# Varying a minibinder against HisH

The target was HisH, a subunit of an archaeal imidazole glycerol phosphate synthase, with this sequence: MITIVDYGTGNLRSVQKALQRYYSEVVVSNDAEHIRESKGLVLPGVGAFGDAIEELEQSRLFDLLKRIIPTKPTLGICLGMQLMLDRSEESPGVKGFGVVPGYVRKLVIKKSIRVPHTGWNHVTGVKEPYFSGFAYFNHAYYCDVVDKDIVTAFSLHGIRFCVIFKQETILGLQFHPEKSKTIGENILNYWVKQVNLA

The starting design was a minibinder of 75 residues: MKIKGVEFSDKEINLMLEMMKKDKDELFEIQRDQIESGEIDINNPEDLKDLIDDAIEQLVKIFIGVIDKFIYLKQ

Predicted starting complex, target first:
């Protein structure tokens, strides 16, 4: 069973359908027992960093996820990628899971650069697992991770920023694989294989 | 051949060009799909300008991204 964690974020069905191409039992849930029993976790999302953390605290899932994310294959998508870091400029004073050391920063580079970063953009894979191609983005913040060796792919939007990081069983994607073409399909298939090997 | 001070073989240059072509083809498929879906209306001058501007910007990003990848792999 793969659990897509529901903390009040956007269209979780698109993520569920995209994963169901590769894995039969994919559930959307905020039930702690589903999270404990799952072979893989997906942290989806759009929206504000602080709102998601507040929802996770009110649902009593924050401490559970902080402990369990490092113990099994976990996929963070967009907001979910960012929640794995220590803190965010989007929500000063709010702590993330802190399972990936780093800080979420605002895309504020040049006055001519449009923020939020919305639409198709090229992804350059530079480390294993190598993923390159076009992906769909919709974000105003990016992950500034402490350990640069975990960054496996970059994109350019005024600055060169982390698009994919991989730390052991943790995989973070700044783009939306469920809305992306070949790169999205390939990385979801790759991640499901990691879940099956776990 | 040297690119940004890094030496590349003919085989490496050919691989760069193949990768650039593959990513270029994907870009045009995406834009074709946007037109066919009605997300972009080529009869609207603003939509057409945005399509063209985006294509130019993305082609530059493809070249930069592919070159940066091969430079990175040499280190």

The site lay mostly on strands and loops of the target. The binder's first helix gathered Glu26, Leu27 and Ile30 around the target's Phe134, flanked by Asp23, which met the target's His122, and Asp33, which formed a salt bridge with the target's Lys181. The second helix also touched that aromatic ring, then ran on toward a target loop carrying Val126, Lys127 and Tyr130.

All the structures and effects we will look at were computed by a structure prediction model, and real binding may differ. Each mutant was made from the current lead and compared with it, beginning with the starting design.

## 1. Lys61 to Glu

Changing the binder's Lys61 to Glu was predicted to diminish binding greatly. From the second helix, the lysine had made hydrogen bonds to the target's Asn121 and to the backbone of its Leu156. The mutant could not be placed reliably on the target, so we have to reason from the old contacts. Glutamate reverses the charge and cannot donate hydrogen bonds as lysine does, and either difference may have mattered. Lys61 stayed.

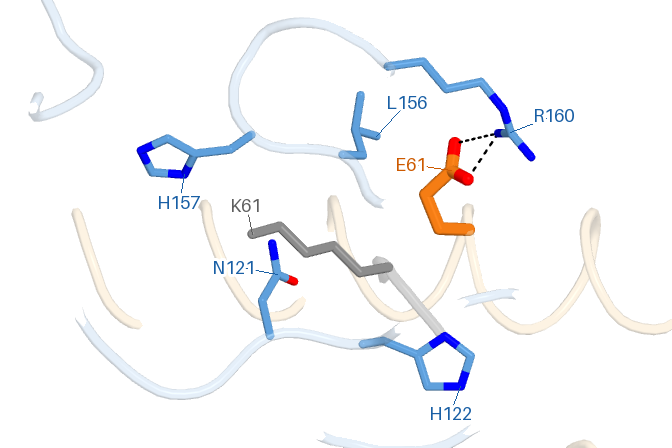
Lys61 to Glu, with the old side chain in gray, the new one in orange, and target residues including Asn121, Leu156 and Arg160 in blue. In every panel, a dashed line is a polar contact in that particular model; the text follows the consensus of the predictions, so the two can differ.

## 2. Ile30 to Val

With Ile30 to Val, in the binder's first helix, predicted affinity was lower. Isoleucine had nestled against the target's Trp120, Phe134 and Lys181, whose rings and long carbon chain offer a good deal of nonpolar surface. How the mutant sat was uncertain, but valine is one carbon smaller and probably filled that space less well. The current lead kept isoleucine.

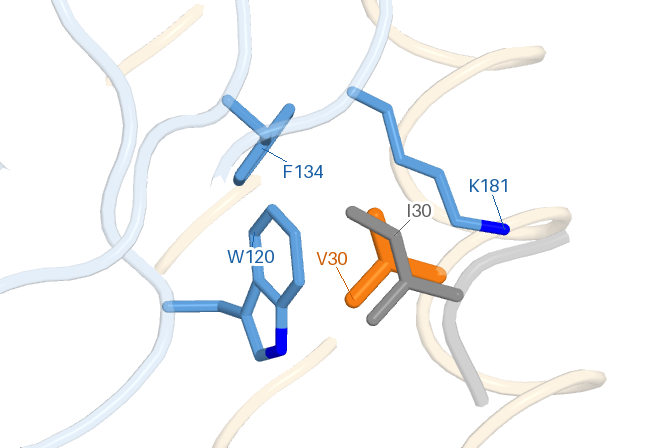
Ile30 to Val beside the target's Trp120, Phe134 and Lys181.

## 3. Asp23 to Glu

Taking the binder's Asp23 to Glu decreased predicted affinity, and the substitution was dropped. This first-helix aspartate had both rested against the target's His122 and hydrogen bonded to it, whereas the mutant had no dependable placement. Notice that the charge was preserved. That suggests geometry mattered, with the extra methylene perhaps carrying the carboxylate past its best position by the histidine.

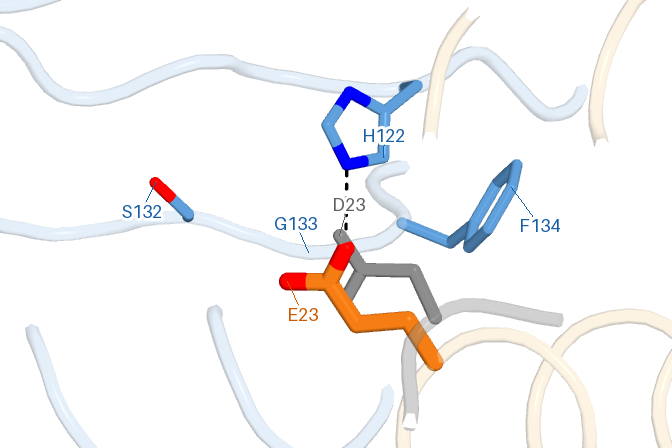
Asp23 to Glu with the target's His122, Ser132, Gly133 and Phe134.

## 4. Ile64 to Leu

The substitution of Ile64 to Leu, in the binder's second helix, was predicted to diminish binding. Neither residue touched the target consistently in this comparison, so the contacts did not explain the result. The two are the same size but branch at different carbons, which might have altered local packing. Isoleucine was retained.

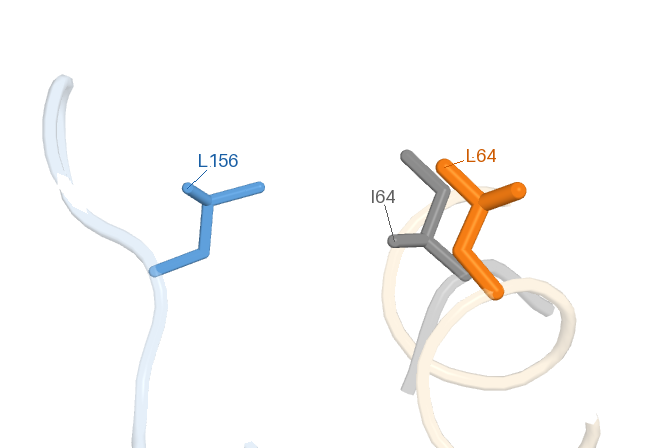
Ile64 to Leu near the target's Leu156.

## 5. Gln58 to Tyr, Lys69 to Asn and Tyr72 to Val

This mutant combined Gln58 to Tyr, Lys69 to Asn and Tyr72 to Val along the binder's second helix, and its predicted affinity was far lower. Gln58 had hydrogen bonded to the backbone of the target's Trp120 and leaned on its Phe134. Lys69 had touched the target's Gly125, while Tyr72 had lain against the target's Val126 and Lys127, with a hydrogen bond to the latter.

No trustworthy arrangement of the new complex emerged. A bulky ring at 58 could have crowded the interface, and shorter side chains at 69 and 72 could have lost their reach, but we cannot assign the loss to any one substitution. None was carried forward.

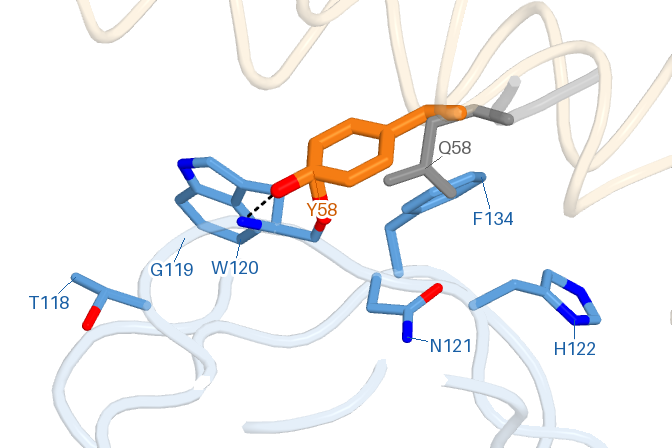
Gln58 to Tyr among target residues including Trp120, Asn121, His122 and Phe134.

## 6. Asp23 to Leu

When the binder's Asp23 went to Leu, predicted affinity decreased sharply. Leucine has roughly the branched shape of aspartate, but its nonpolar side chain cannot supply the hydrogen bond to the target's His122. The mutant's own contacts were unresolved, and the likely lesson is that shape alone was insufficient here. The current lead was unchanged.

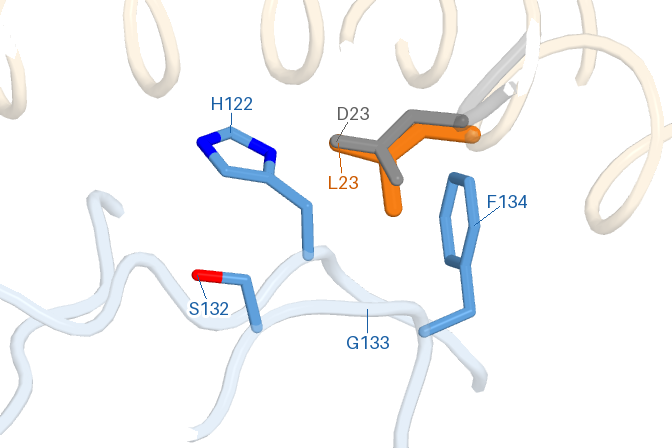
Asp23 to Leu alongside the target's His122, Ser132, Gly133 and Phe134.

## 7. Ile64 to Gly

Changing the binder's Ile64 to Gly left predicted affinity much lower, and the mutant was set aside. Isoleucine had shown no persistent contact with the target, and with glycine the binder's position became uncertain, so no particular lost contact accounted for the drop. Glycine removes the side chain and makes a helix more flexible. It may have loosened the second helix, which presented Lys61 and Ile62 to the target.

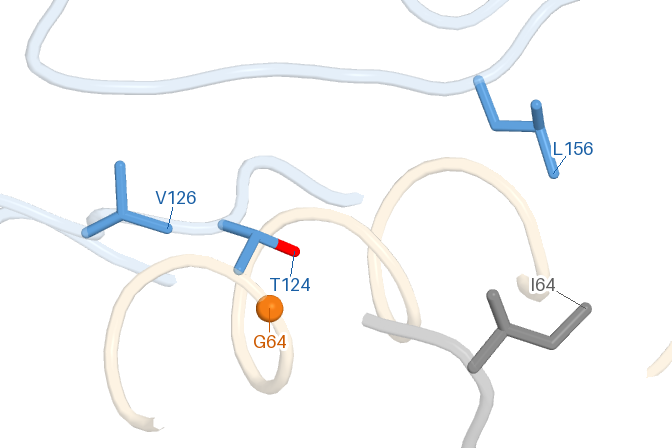
Ile64 to Gly, overlaid on the earlier design's pose, with the target's Thr124, Val126 and Leu156.

## 8. Asp23 to Trp

Asp23 to Trp in the binder was predicted to diminish binding severely. A small acid hydrogen bonded to the target's His122 gave way to the largest aromatic side chain, and the prediction did not settle on a credible complex. Loss of the carboxylate is a plausible cause, possibly compounded by crowding. Tryptophan was not adopted.

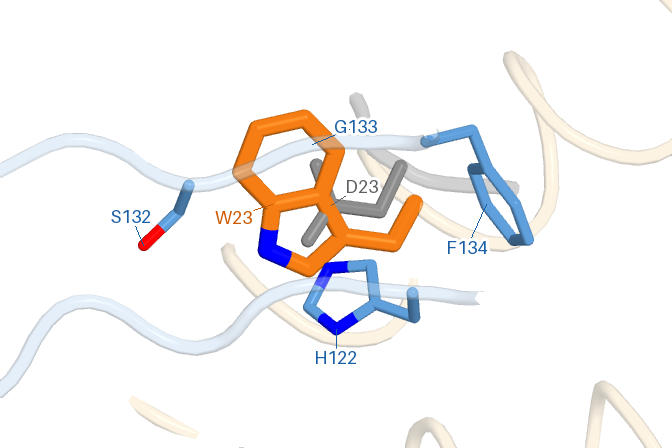
Asp23 to Trp next to the target's His122, Ser132, Gly133 and Phe134.

## 9. Asp23 to Met

For the binder's Asp23 to Met, predicted affinity was far lower, so aspartate remained. Methionine is flexible enough to adapt to many surfaces, yet it yielded no reliable contacts to replace those with the target's His122. Consider the pattern at this position: glutamate cost less than leucine, tryptophan or methionine. The histidine appeared to prefer an acidic hydrogen-bonding partner, ideally a short one.

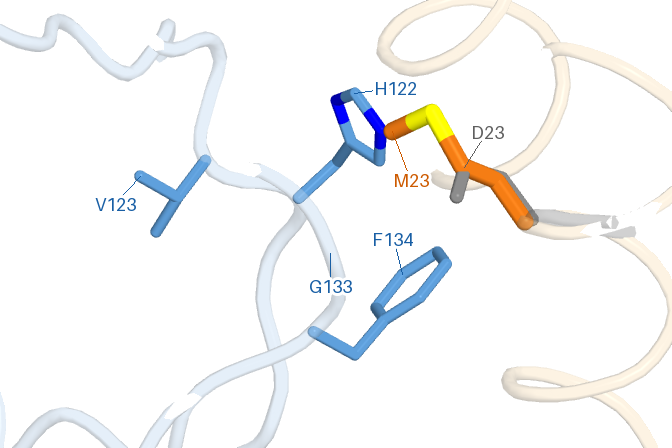
Asp23 to Met, superimposed on the earlier design's pose, with the target's His122, Val123, Gly133 and Phe134.

## 10. Glu26 to Lys

Switching Glu26 to Lys in the binder's first helix decreased predicted affinity steeply. Glutamate had lain against the target's Phe134 and hydrogen bonded to its backbone, presumably accepting from the amide NH. Lysine's charged amino group cannot play that role, and it might also have been repelled by the target's nearby Lys181. Both ideas are inferences, since the mutant's placement was in doubt. Glu26 was kept.

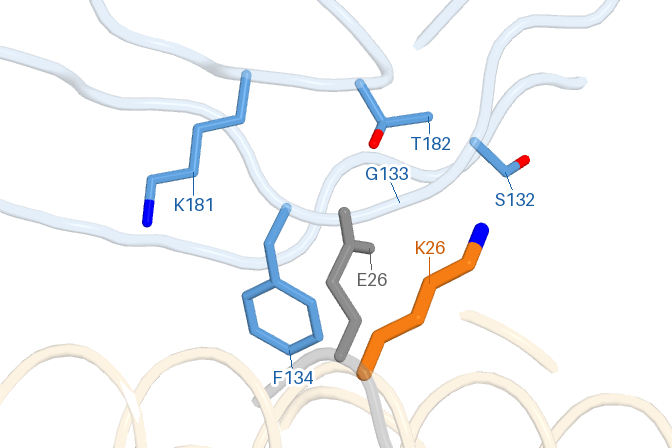
Glu26 to Lys near target residues including Gly133, Phe134 and Lys181.

## 11. Glu26 to Val

The binder's Glu26 to Val was predicted to diminish binding by a wide margin, and it was discarded. Valine's short, nonpolar side chain could not reproduce the hydrogen bond to the backbone of the target's Phe134, and no clear binding mode was found. Because a neutral residue also fared badly, repulsion alone seems an inadequate account of this position. What both mutants lacked was the carboxylate.

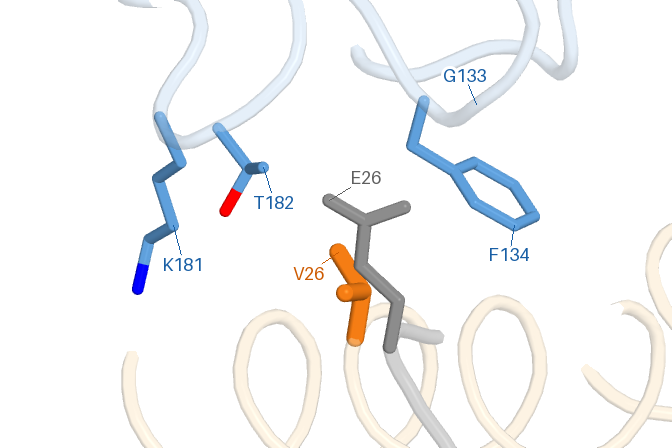
Glu26 to Val with the target's Gly133, Phe134, Lys181 and Thr182.

## 12. Lys69 to Arg

Changing Lys69 to Arg in the binder's second helix was predicted to boost binding, and this mutant became the current lead. Where lysine had rested on the target's Gly125, arginine lay against its Tyr130 and hydrogen bonded to its Ser132. The flat guanidinium group suits aromatic neighbors and offers several hydrogen-bond donors, which may explain the better fit to this loop. The gain came even though the binder's Tyr72 lost its hydrogen bond to the target's Lys127.

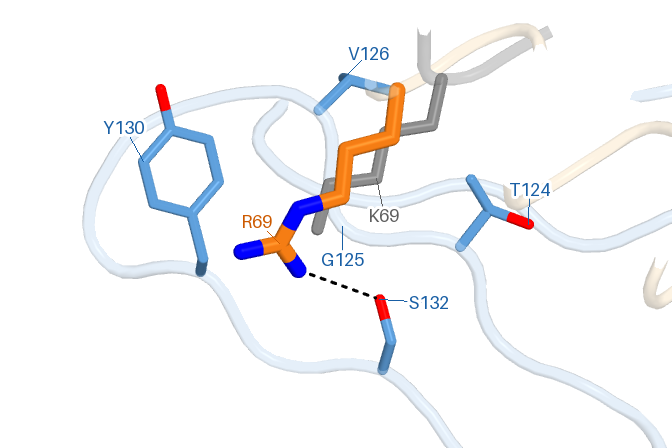
Lys69 to Arg beside target residues including Gly125, Tyr130 and Ser132.

## 13. Asp50 to Asn

With Asp50 to Asn, also in the binder's second helix, predicted affinity increased. Neither side chain had a lasting contact with the target, so the interface offered no direct explanation. The substitution removed a negative charge at nearly constant size, perhaps easing repulsion within an acidic stretch of the binder. Asn50 joined Arg69 in the current lead.

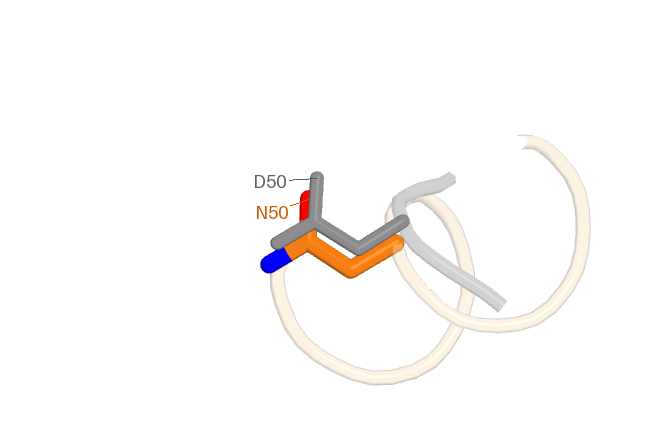
Asp50 to Asn, with no target residue near enough to be drawn.

## 14. Phe63 to Val

The mutant carrying Phe63 to Val had a higher predicted affinity and took over as the current lead. This position in the binder's second helix made no regular contact with the target before or after. A smaller hydrophobic residue might have let the binder's helices settle together differently, but the contacts left the cause open.

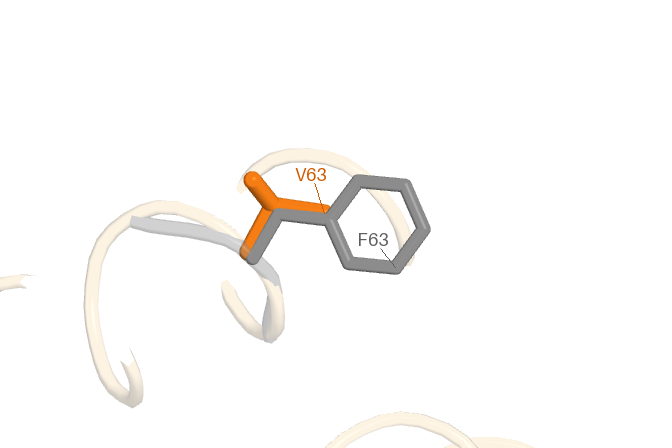
Phe63 to Val, shown without target residues because none lay close enough.

## 15. Ile30 to Tyr

When the binder's Ile30 was changed to Tyr, predicted affinity decreased greatly. Isoleucine had fitted among the target's Trp120, Phe134 and Lys181, while the tyrosine mutant could not be positioned with any assurance. Its long, rigid ring and polar hydroxyl were probably hard to accommodate. Recall that the smaller valine had also lost ground, though less, which points to a space closely matched to isoleucine. Ile30 stayed.

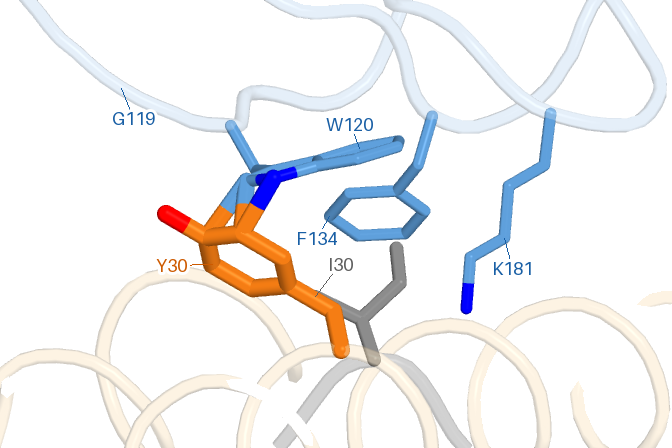
Ile30 to Tyr among the target's Gly119, Trp120, Phe134 and Lys181.

## 16. Leu48 to Tyr, Ala55 to Arg and Gln58 to Leu

Together, Leu48 to Tyr, Ala55 to Arg and Gln58 to Leu in the binder's second helix were predicted to boost binding, and all three entered the current lead. Positions 48 and 55 had no stable target contacts in either version. Leu58 maintained the contact with the target's Phe134 but gave up glutamine's hydrogen bond to the backbone of its Trp120. The binder's Lys61 also lost its hydrogen bond to the target's Asn121.

Leucine is a natural partner for a phenyl ring, and burying it costs less than stripping water from an amide. That could have outweighed the lost bonds, although no mutant separated its effect from those of the other two substitutions.

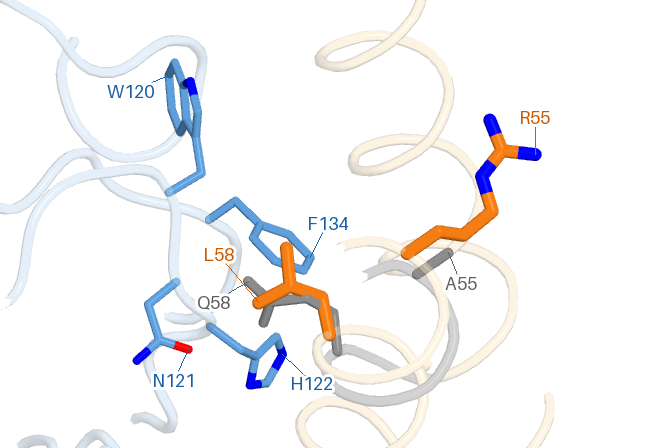
Gln58 to Leu and Ala55 to Arg with the target's Trp120, Asn121, His122 and Phe134.

## 17. Arg69 to Tyr

After the binder's Arg69 was changed to Tyr, predicted affinity was lower. In the current lead, arginine still lay against the target's Tyr130, although its hydrogen bond now went to the backbone of the target's Gly125. Tyrosine touched both residues but made no such bond. Elsewhere, the binder's Leu73 lost contact with the target's Tyr130, and Lys61 regained its hydrogen bond to the target's Asn121. The losses around position 69 apparently outweighed that recovery, and arginine was retained.

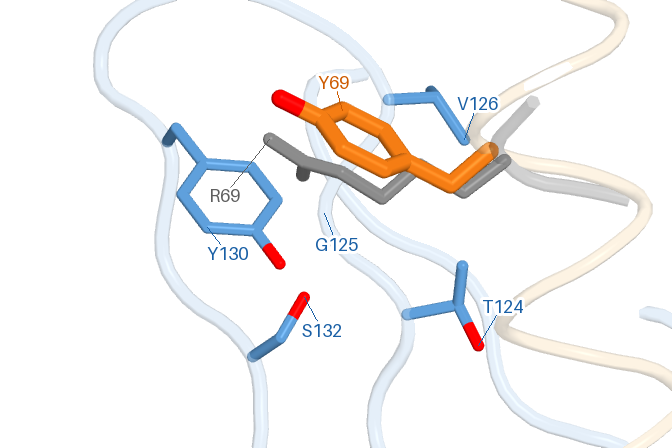
Arg69 to Tyr near target residues including Gly125, Val126 and Tyr130.

## 18. Tyr72 to Thr

Changing Tyr72 to Thr, near the end of the binder's second helix, left predicted affinity essentially unchanged. Both side chains rested against the target's Val126. Tyrosine was by then no longer engaging the target's Lys127, so a small branched residue seemed sufficient for the remaining contact. With nothing gained, the current lead kept Tyr72.

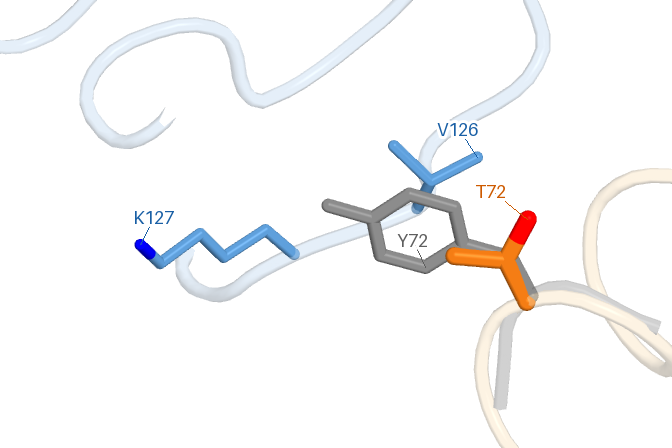
Tyr72 to Thr beside the target's Val126 and Lys127.

## The overall best design

The best design was mutant 16, which carried Leu48 to Tyr, Asp50 to Asn, Ala55 to Arg, Gln58 to Leu, Phe63 to Val and Lys69 to Arg. Its predicted affinity was far higher than that of the starting design, and its interface was modelled with confidence.

Its sequence was: MKIKGVEFSDKEINLMLEMMKKDKDELFEIQRDQIESGEIDINNPEDYKNLIDDRIELLVKIVIGVIDRFIYLKQ

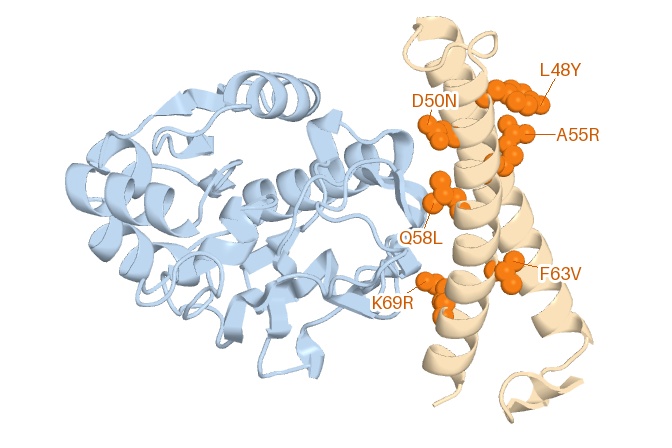
The whole final complex, with the target in pale blue, the binder in pale orange, and side chains that differ from the start as orange spheres.

## What this target wants from a binder

The predictions favored a hydrophobic center around the target's Phe134, supplied by the binder's Leu27, Ile30, Leu58 and Ile62. Fit seemed especially important at position 30, where isoleucine did better than both a smaller and a larger residue.

Around that center, they favored well-placed polar groups: a short acid at binder position 23 for the target's His122, glutamate at 26 for the backbone of its Phe134, and lysine at 61 for the backbone of its Leu156. At 69, arginine did best, combining a hydrogen bond with contact to the target's Tyr130. The final design also had salt bridges from Asp33 and Asp68 to the target's Lys181 and Arg160, respectively, though neither was tested by substitution. Isoleucine was preferred at binder position 64, which touched the target's Leu156 in the final complex, while position 72 accepted tyrosine or threonine. Positions without target contacts, such as 50 and 63, also proved worth varying.

The predictions argued against removing the binder's acids at 23 and 26, reversing the charge at 61, putting a bulky ring at 30, or placing glycine in the helix at 64.